User: A binder that covers polar groups has to make up for the water it strips from them. What does that involve on this dTTP/UTP pyrophosphatase from the Terrabacteria group?

Advisor: The site runs across strands, helices and a loop, mixing charged, polar and hydrophobic groups that each need a suitable partner. All structures here, and all verdicts on binding, are computed rather than measured.

User: The target sequence is: MLILASSSPRRQLLLKKVVEDFSIRVPDYDERSLHLPPESLALEESKMKAYAVFSLHPQDEVLACDTTVVLKGEVLGKPKSEEDAIAMLLRESGQWQTVLSGYTYLRKGKEISRTVATKVLFNPLSEEQIREYVATKKPLDKAGAYGIQDDYPLIASIQGSFDNVMGLPTEALIKHVKPFLRTK

The starting nanobody, my first template, is: QVQLQESGGGSVQAGGSLKLSCAASGRTVSSLAMGWFRQAPGQDREFVATIFIGDITKYADSVKGRFTISRDNAKNTGYLQMNSLKPEDTAVYYCAAADGEADVDPDGYDYWGQGTQVTVSS

This is the structural model for those sequences.
Amino acid sequence: MLILASSSPRRQLLLKKVVEDFSIRVPDYDERSLHLPPESLALEESKMKAYAVFSLHPQDEVLACDTTVVLKGEVLGKPKSEEDAIAMLLRESGQWQTVLSGYTYLRKGKEISRTVATKVLFNPLSEEQIREYVATKKPLDKAGAYGIQDDYPLIASIQGSFDNVMGLPTEALIKHVKPFLRTK
Amino acid sequence: QVQLQESGGGSVQAGGSLKLSCAASGRTVSSLAMGWFRQAPGQDREFVATIFIGDITKYADSVKGRFTISRDNAKNTGYLQMNSLKPEDTAVYYCAAADGEADVDPDGYDYWGQGTQVTVSS
Repeated sequence: MLILASSSPRRQLLLKKVVEDFSIRVPDYDERSLHLPPESLALEESKMKAYAVFSLHPQDEVLACDTTVVLKGEVLGKPKSEEDAIAMLLRESGQWQTVLSGYTYLRKGKEISRTVATKVLFNPLSEEQIREYVATKKPLDKAGAYGIQDDYPLIASIQGSFDNVMGLPTEALIKHVKPFLRTK
Repeated sequence: QVQLQESGGGSVQAGGSLKLSCAASGRTVSSLAMGWFRQAPGQDREFVATIFIGDITKYADSVKGRFTISRDNAKNTGYLQMNSLKPEDTAVYYCAAADGEADVDPDGYDYWGQGTQVTVSS
């Protein structure tokens, strides 16, 4: 049985595009413990989550993912407050950014760990538009203070994977992980 | 289809520099992750550097500070600037590209060049 090592409802929904059946385990892992550069952070976080679950389920298959938003070389985490979310979105307005997801697939004798990148261009957004969006509370639990699925016209263009921006690079998983799954 | 053609290899003395080029056709390099790998005789293919979509870069520890990966979207070409070359850098260097997949695992790359020889003499 494949285990998804995630608490993310979006990743659960997206993984159904890759496999029919899986179980969910929330990793016992402090996600804020790593201080790594943007090019490595998502990958290493995905490894730590996968190993945390795999250590308790060494006879199973485990998939973990971590997603970061990088703007001009800086990782944008989850906002600390509504004011932080507003400040973050003002910086993202009208700018290209990169969404990096690291994924790790583990089973006994097999490890696949890779990074998937997608470019995202924000629409120009007024401060009023940003404050209106933040008032919905939807951005407060999301890296970069936004969700592409939030039904707000934030994004002008995507170069790469929409699913990656949502938090799981399903296309890469179908191509590079699914062939090795023991689960049908 | 993406085709990749490396150039710029050759022989240099230790401490020298070379710049490798990877001309791409079929798709724009801005829509791809690009990487460089190398293979010495009798060894497995080794990760050297990658440039993700969005121009974030990652390097093998053995080349950090000496090598720089870049690309020029107008010329549809990737580059590897190699400075302070050492004899252990002697290898065939391969350019690779992927649809958003990038990192140290060569199996994550979809498209490969034919390779260019770099020889560093002491």

Numbering is sequential along each chain, with no antibody scheme, and edits are always to the binder. In CDR2, Phe52 packs against target Thr115 and Ala117. In CDR3, Asp110 forms a salt bridge with target Lys175. How would Phe52 to Trp with Asp110 to Glu change the interaction?

Advisor: It is predicted to weaken it greatly, leaving no reliable pose. Both edits keep the chemistry but add size, so the fit may be tight at either position.

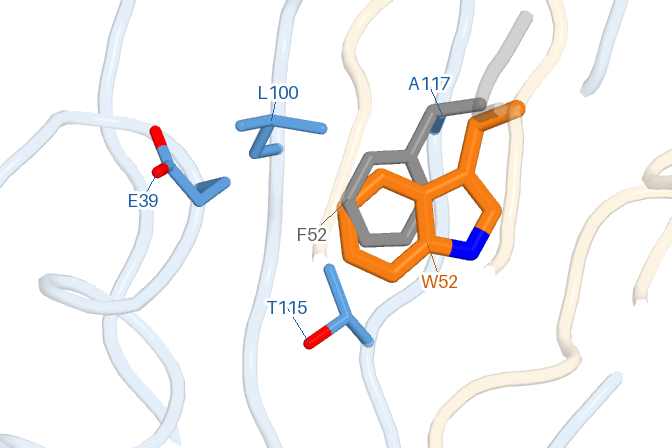
Phe52 to Trp near target Thr115 and Ala117, with the old side chain gray, the new one orange and target residues blue. In every panel, a dashed line is a polar contact in that particular model; a bond that most other predictions lack is treated as absent in the text.

User: Ile53 in CDR2 rests on target Lys119, and Ala102 in CDR3 makes a backbone-to-backbone hydrogen bond with target Thr115. Would Ile53 to Ser with Ala102 to Ile help or hurt?

Advisor: Hurt badly, the prediction says, and the binder finds no convincing placement. Serine may give up nonpolar contact, or branched isoleucine may crowd the backbone pairing.

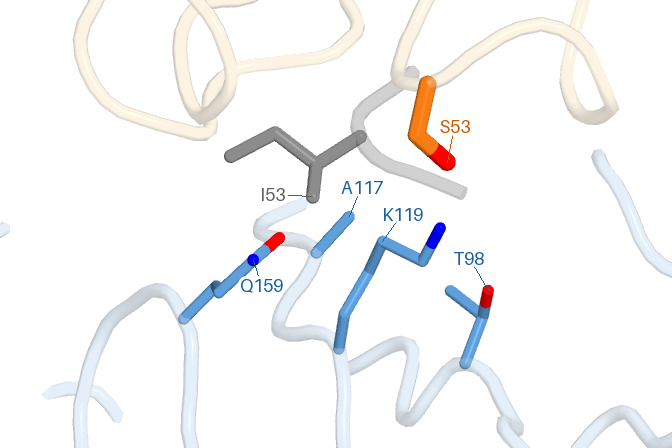
Ile53 to Ser near target Ala117 and Lys119.

User: Is Ala102 to Tyr alone, at that same link to target Thr115, predicted to improve on the template?

Advisor: No, it is a large step backward, without a trustworthy pose. Backbone pairing brings two chains close together, which probably leaves no room for a ring.

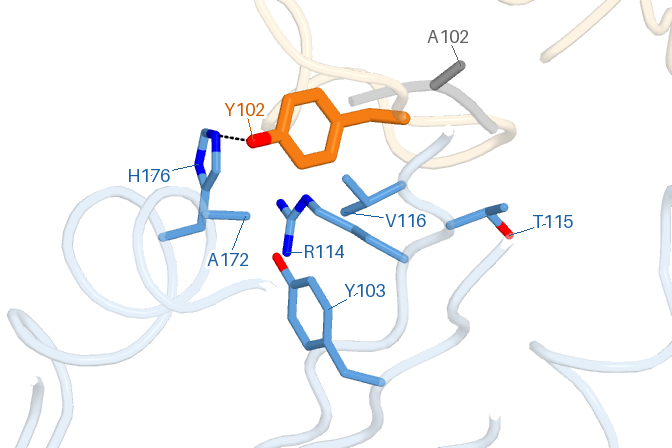
Ala102 to Tyr near target Arg114, Thr115 and Val116.

User: In what direction, if any, would Phe52 to Asn with Ile53 to Glu move binding? These are the residues lying on target Thr115, Ala117 and Lys119.

Advisor: Sharply downward in the model, with no settled complex. Glutamate could in principle pair with the lysine, but making both positions polar probably sacrifices hydrophobic packing.

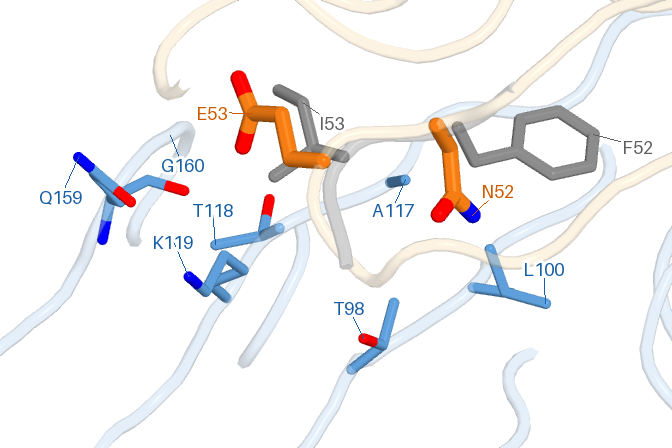
Ile53 to Glu and Phe52 to Asn, laid onto the template's pose near target Ala117 and Lys119.

User: Glu101 in CDR3 hydrogen-bonds to target Tyr103 and lies against Arg114, Val116 and His176. How would Glu101 to Asp, with Phe52 to Tyr beside target Thr115, change the interaction?

Advisor: It is expected to weaken it severely, and no dependable pose emerges. Aspartate may fall short of its partners, or tyrosine may bury an unpaired hydroxyl.

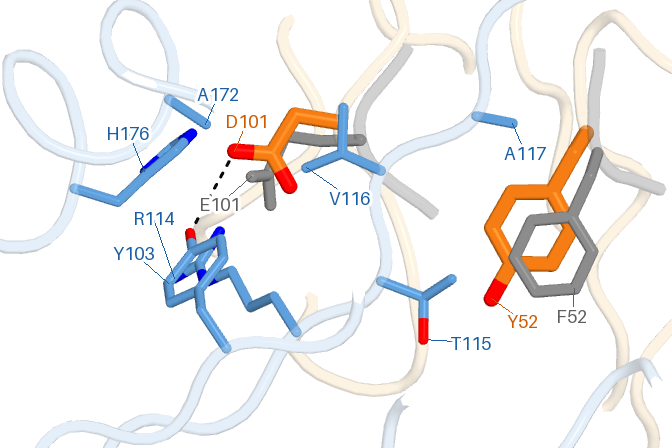
Glu101 to Asp and Phe52 to Tyr near target Tyr103, Thr115 and His176.

User: Ala33 in CDR1 has no steady target contact, while Ile53 touches target Lys119. Would Ala33 to Thr with Ile53 to Leu help or hurt?

Advisor: Help, by prediction, and this mutant becomes the template. Leu53 keeps Lys119 and also reaches target Ala117, perhaps because it branches farther from the backbone. Thr33 still has no steady contact, but an indirect contribution is possible.

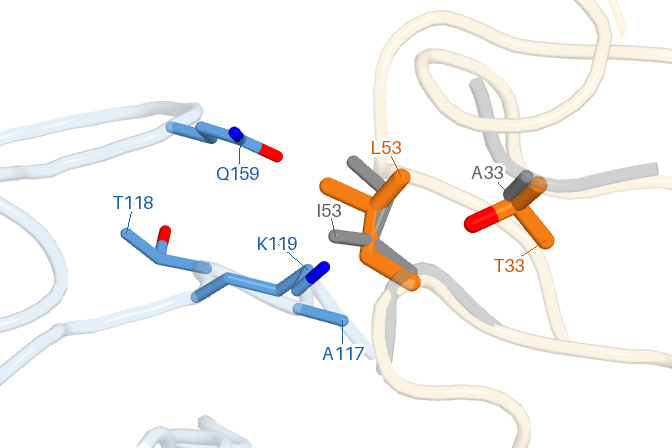
Ile53 to Leu and Ala33 to Thr, with target Ala117 and Lys119.

User: Is Ala102 to Gly, at the backbone bond to target Thr115, predicted to be an improvement?

Advisor: Yes, and it is carried forward. The bond is retained and Gly102 adds no contact. Losing the methyl may ease crowding or permit a more comfortable backbone shape, consistent with the tyrosine result.

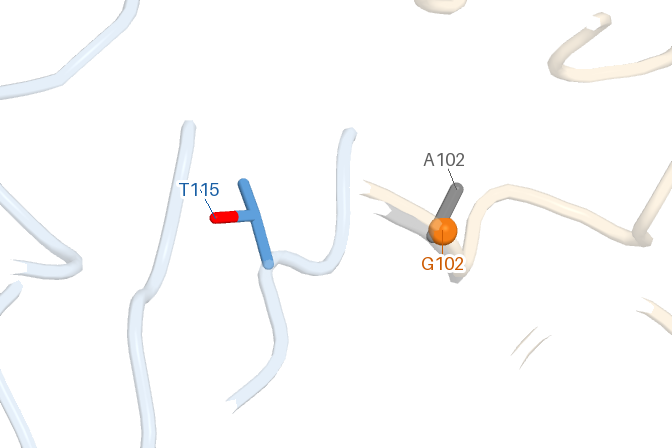
Ala102 to Gly beside target Thr115.

User: Ser30 in CDR1 has no steady contact, and Asp107 in CDR3 only grazes target Arg114 and His176. Which way would Ser30 to Asp with Asp107 to Glu move binding?

Advisor: It stays about level in the prediction, so the template stands. Asp30 gains a hydrogen bond involving backbone with target Gln159, and Glu107 remains marginal. Both probably lie at the rim, where water competes for polar groups.

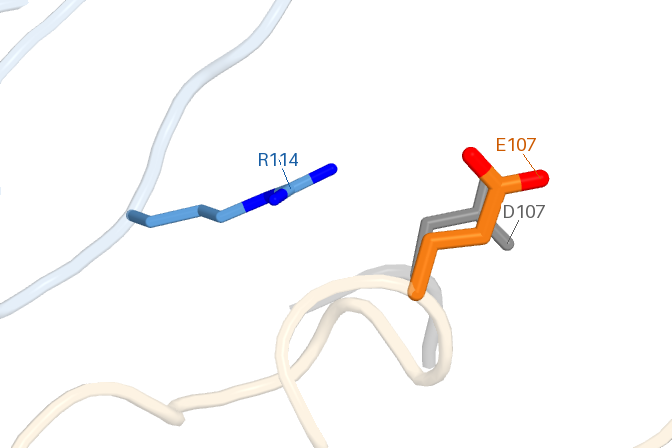
Asp107 to Glu near target Arg114.

User: Thr57 in CDR2 brushes target Glu39. Binder Asp103 in CDR3 hydrogen-bonds to and packs against target Thr115. How would Thr57 to His with Asp103 to Phe change the interaction?

Advisor: It is modelled as much weaker, with no credible pose. Phenylalanine cannot replace the aspartate's side-chain hydrogen bonding, a plausible cause, though histidine may contribute.

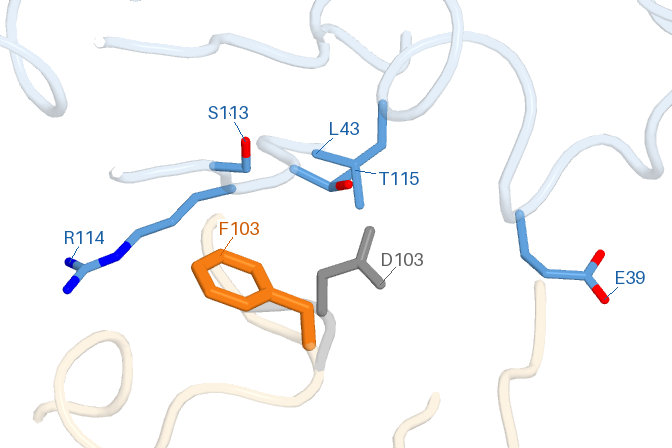
Asp103 to Phe near target Ser113, Arg114 and Thr115.

User: Would Asp107 to Lys with Asp110 to Asn help or hurt? The first skims target Arg114, and the second pairs with target Lys175.

Advisor: Hurt heavily, as computed, and the placement becomes uncertain. Together they remove two negative charges and add a positive one beside a basic patch, which probably turns attraction into repulsion.

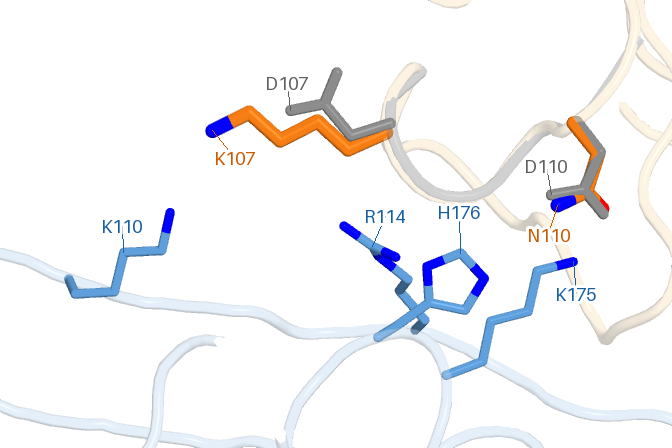
Asp110 to Asn and Asp107 to Lys, laid onto the template's pose near target Arg114, Lys175 and His176.

User: Ser30 still has no steady partner in the template. Is Ser30 to Asp by itself predicted to be an improvement?

Advisor: No, it is roughly equal and is not adopted. The bond to target Gln159 reappears, but apparently gains little over hydrogen bonding to water.

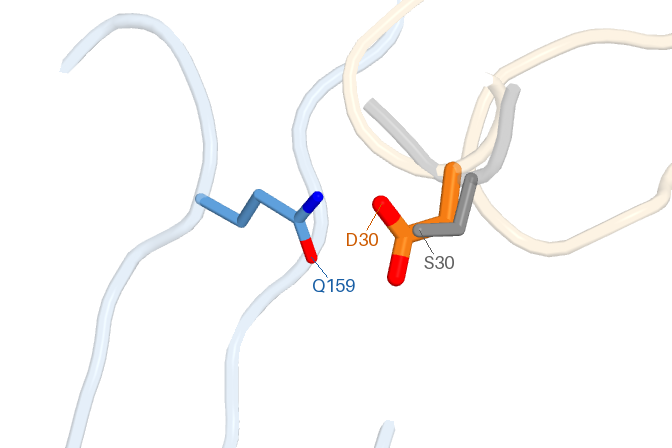
Ser30 to Asp near target Gln159.

User: Gly102 pairs its backbone with target Thr115. In what direction would Gly102 to Lys move binding?

Advisor: Steeply downward, by prediction, with no well-defined complex. A flexible chain fares as poorly as the tyrosine ring, suggesting that bulk itself is the problem.

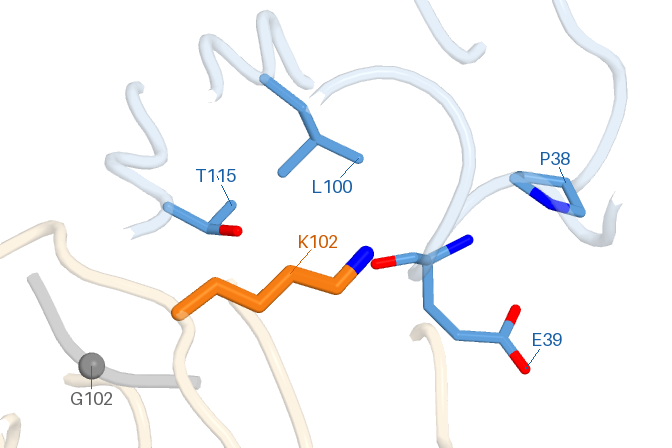
Gly102 to Lys near target Glu39, Leu100 and Thr115.

User: Gly54 in CDR2 lightly touches target Thr98 and Lys119. In this template, Glu101 hydrogen-bonds to target Tyr103 and His176 and forms a salt bridge with Arg114. How would Gly54 to Asn with Glu101 to Arg change the interaction?

Advisor: It is expected to weaken it drastically, and no pose can be trusted. Arginine would face another arginine where an acid used to sit, a likely cause, although Asn54 is not tested separately.

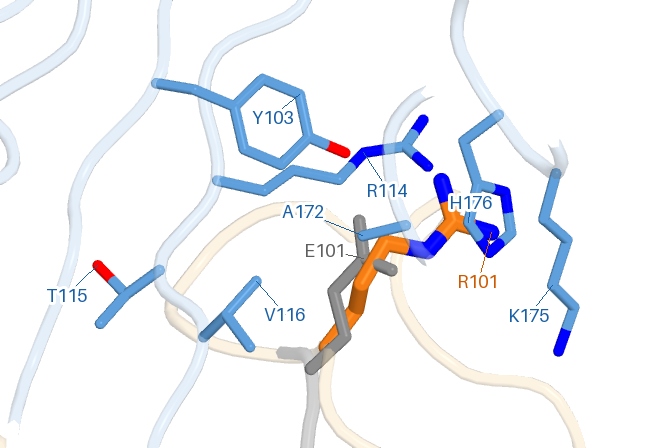
Glu101 to Arg, laid onto the template's pose near target Tyr103, Arg114 and His176.

User: Gly100 in CDR3 makes a backbone-to-backbone hydrogen bond with target Ala117. Would Gly100 to Trp help or hurt?

Advisor: Neither, really, in the prediction, so glycine stays. Trp100 trades that bond for packing on target Glu171 and Ala172. Binder Asp99 gains a salt bridge with target Lys175, and Glu101 exchanges contact with target Val116 for Ala172. The gains and losses seem to cancel.

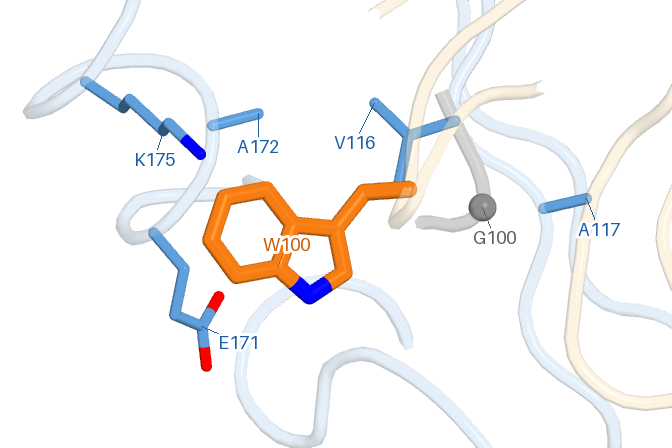
Gly100 to Trp near target Ala117, Glu171 and Ala172.

User: Is Gly100 to Ser with Gly102 to Leu, at the backbone links to target Ala117 and Thr115, predicted to improve on the template?

Advisor: No, it is far worse, lacking a reliable pose. Leucine is the likelier cause, since position 100 accommodates even tryptophan, while every large residue tried at 102 accompanies a steep drop.

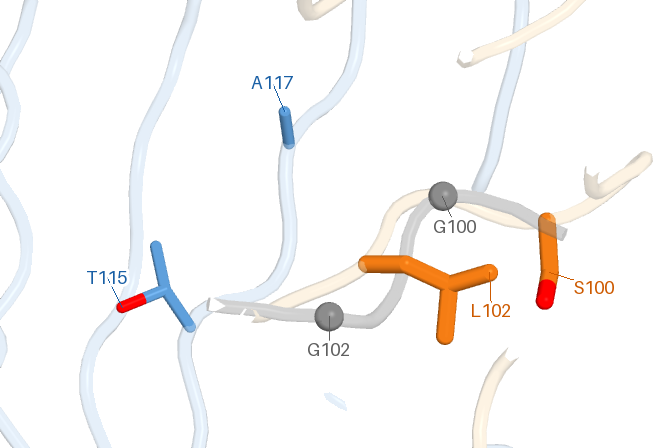
Gly100 to Ser and Gly102 to Leu beside target Thr115 and Ala117.

User: In CDR3, Asp105 packs against target Arg114 and forms a salt bridge with it, while Gly108 just brushes it. Which way would Asp105 to Trp with Gly108 to Phe move binding?

Advisor: Far downward in the model, with no convincing placement. Aromatic rings can stack on arginine, but here the lost charge pair, the added bulk or both probably outweigh that.

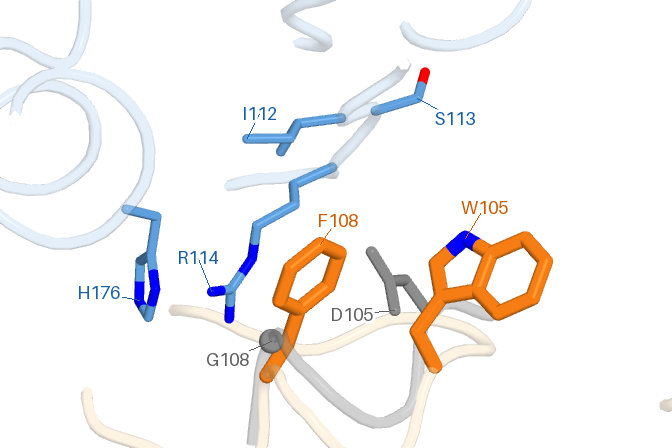
Asp105 to Trp and Gly108 to Phe near target Arg114 and His176.

User: Neither Ser30 nor Ala98 in CDR3 holds a steady target contact. How would Ser30 to Asp with Ala98 to Ser change the interaction?

Advisor: It is predicted to strengthen it, making this the new template. Asp30 again bonds to target Gln159, and Ser98 has no steady partner. Since Asp30 alone changes little, Ser98 seems to matter, by itself or in combination. The contacts do not explain how.

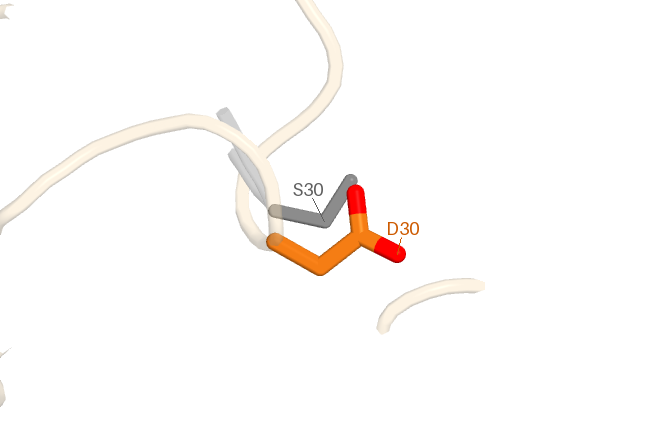
Ser30 to Asp, with no target residue close enough to be drawn.

User: Which design is best overall?

Advisor: That mutant, which is predicted to bind far better than the start, with a confidently modelled interface. It carries Ser30 to Asp, Ala33 to Thr, Ile53 to Leu, Ala98 to Ser and Ala102 to Gly.

Its sequence is: QVQLQESGGGSVQAGGSLKLSCAASGRTVDSLTMGWFRQAPGQDREFVATIFLGDITKYADSVKGRFTISRDNAKNTGYLQMNSLKPEDTAVYYCAASDGEGDVDPDGYDYWGQGTQVTVSS

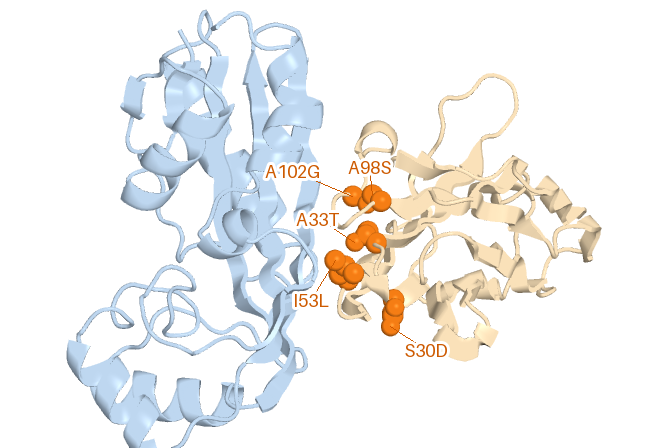
The final complex, with the target pale blue, the binder pale orange and side chains that differ from the start as orange spheres.

User: What does this target want from a binder?

Advisor: The predictions favor a CDR3 that pairs its backbone with the target strand at Thr115 and Ala117. Glycine suits binder position 102 best, while 100 is more forgiving. Around that pairing they favor acids: Glu101 for target Tyr103, Arg114 and His176, Asp103 for Thr115, Asp105 for Arg114 and Asp110 for Lys175.

In CDR2 they favor hydrophobic packing, with Phe52 on target Leu100, Thr115 and Ala117, and Leu53 on Ala117 and Lys119. Binder Ile56 covers target Glu39, Val70, Thr98 and Leu100, and Lys58 also touches Glu39, though neither is varied. Thr33, Asp30 and Ser98 are worth keeping, with their individual roles unresolved.

The clearest thing to avoid is bulk at binder position 102. The predictions also disfavor polar replacements at 52 and 53, and removing, reversing or resizing the acids that anchor CDR3, although those warnings rest on paired edits.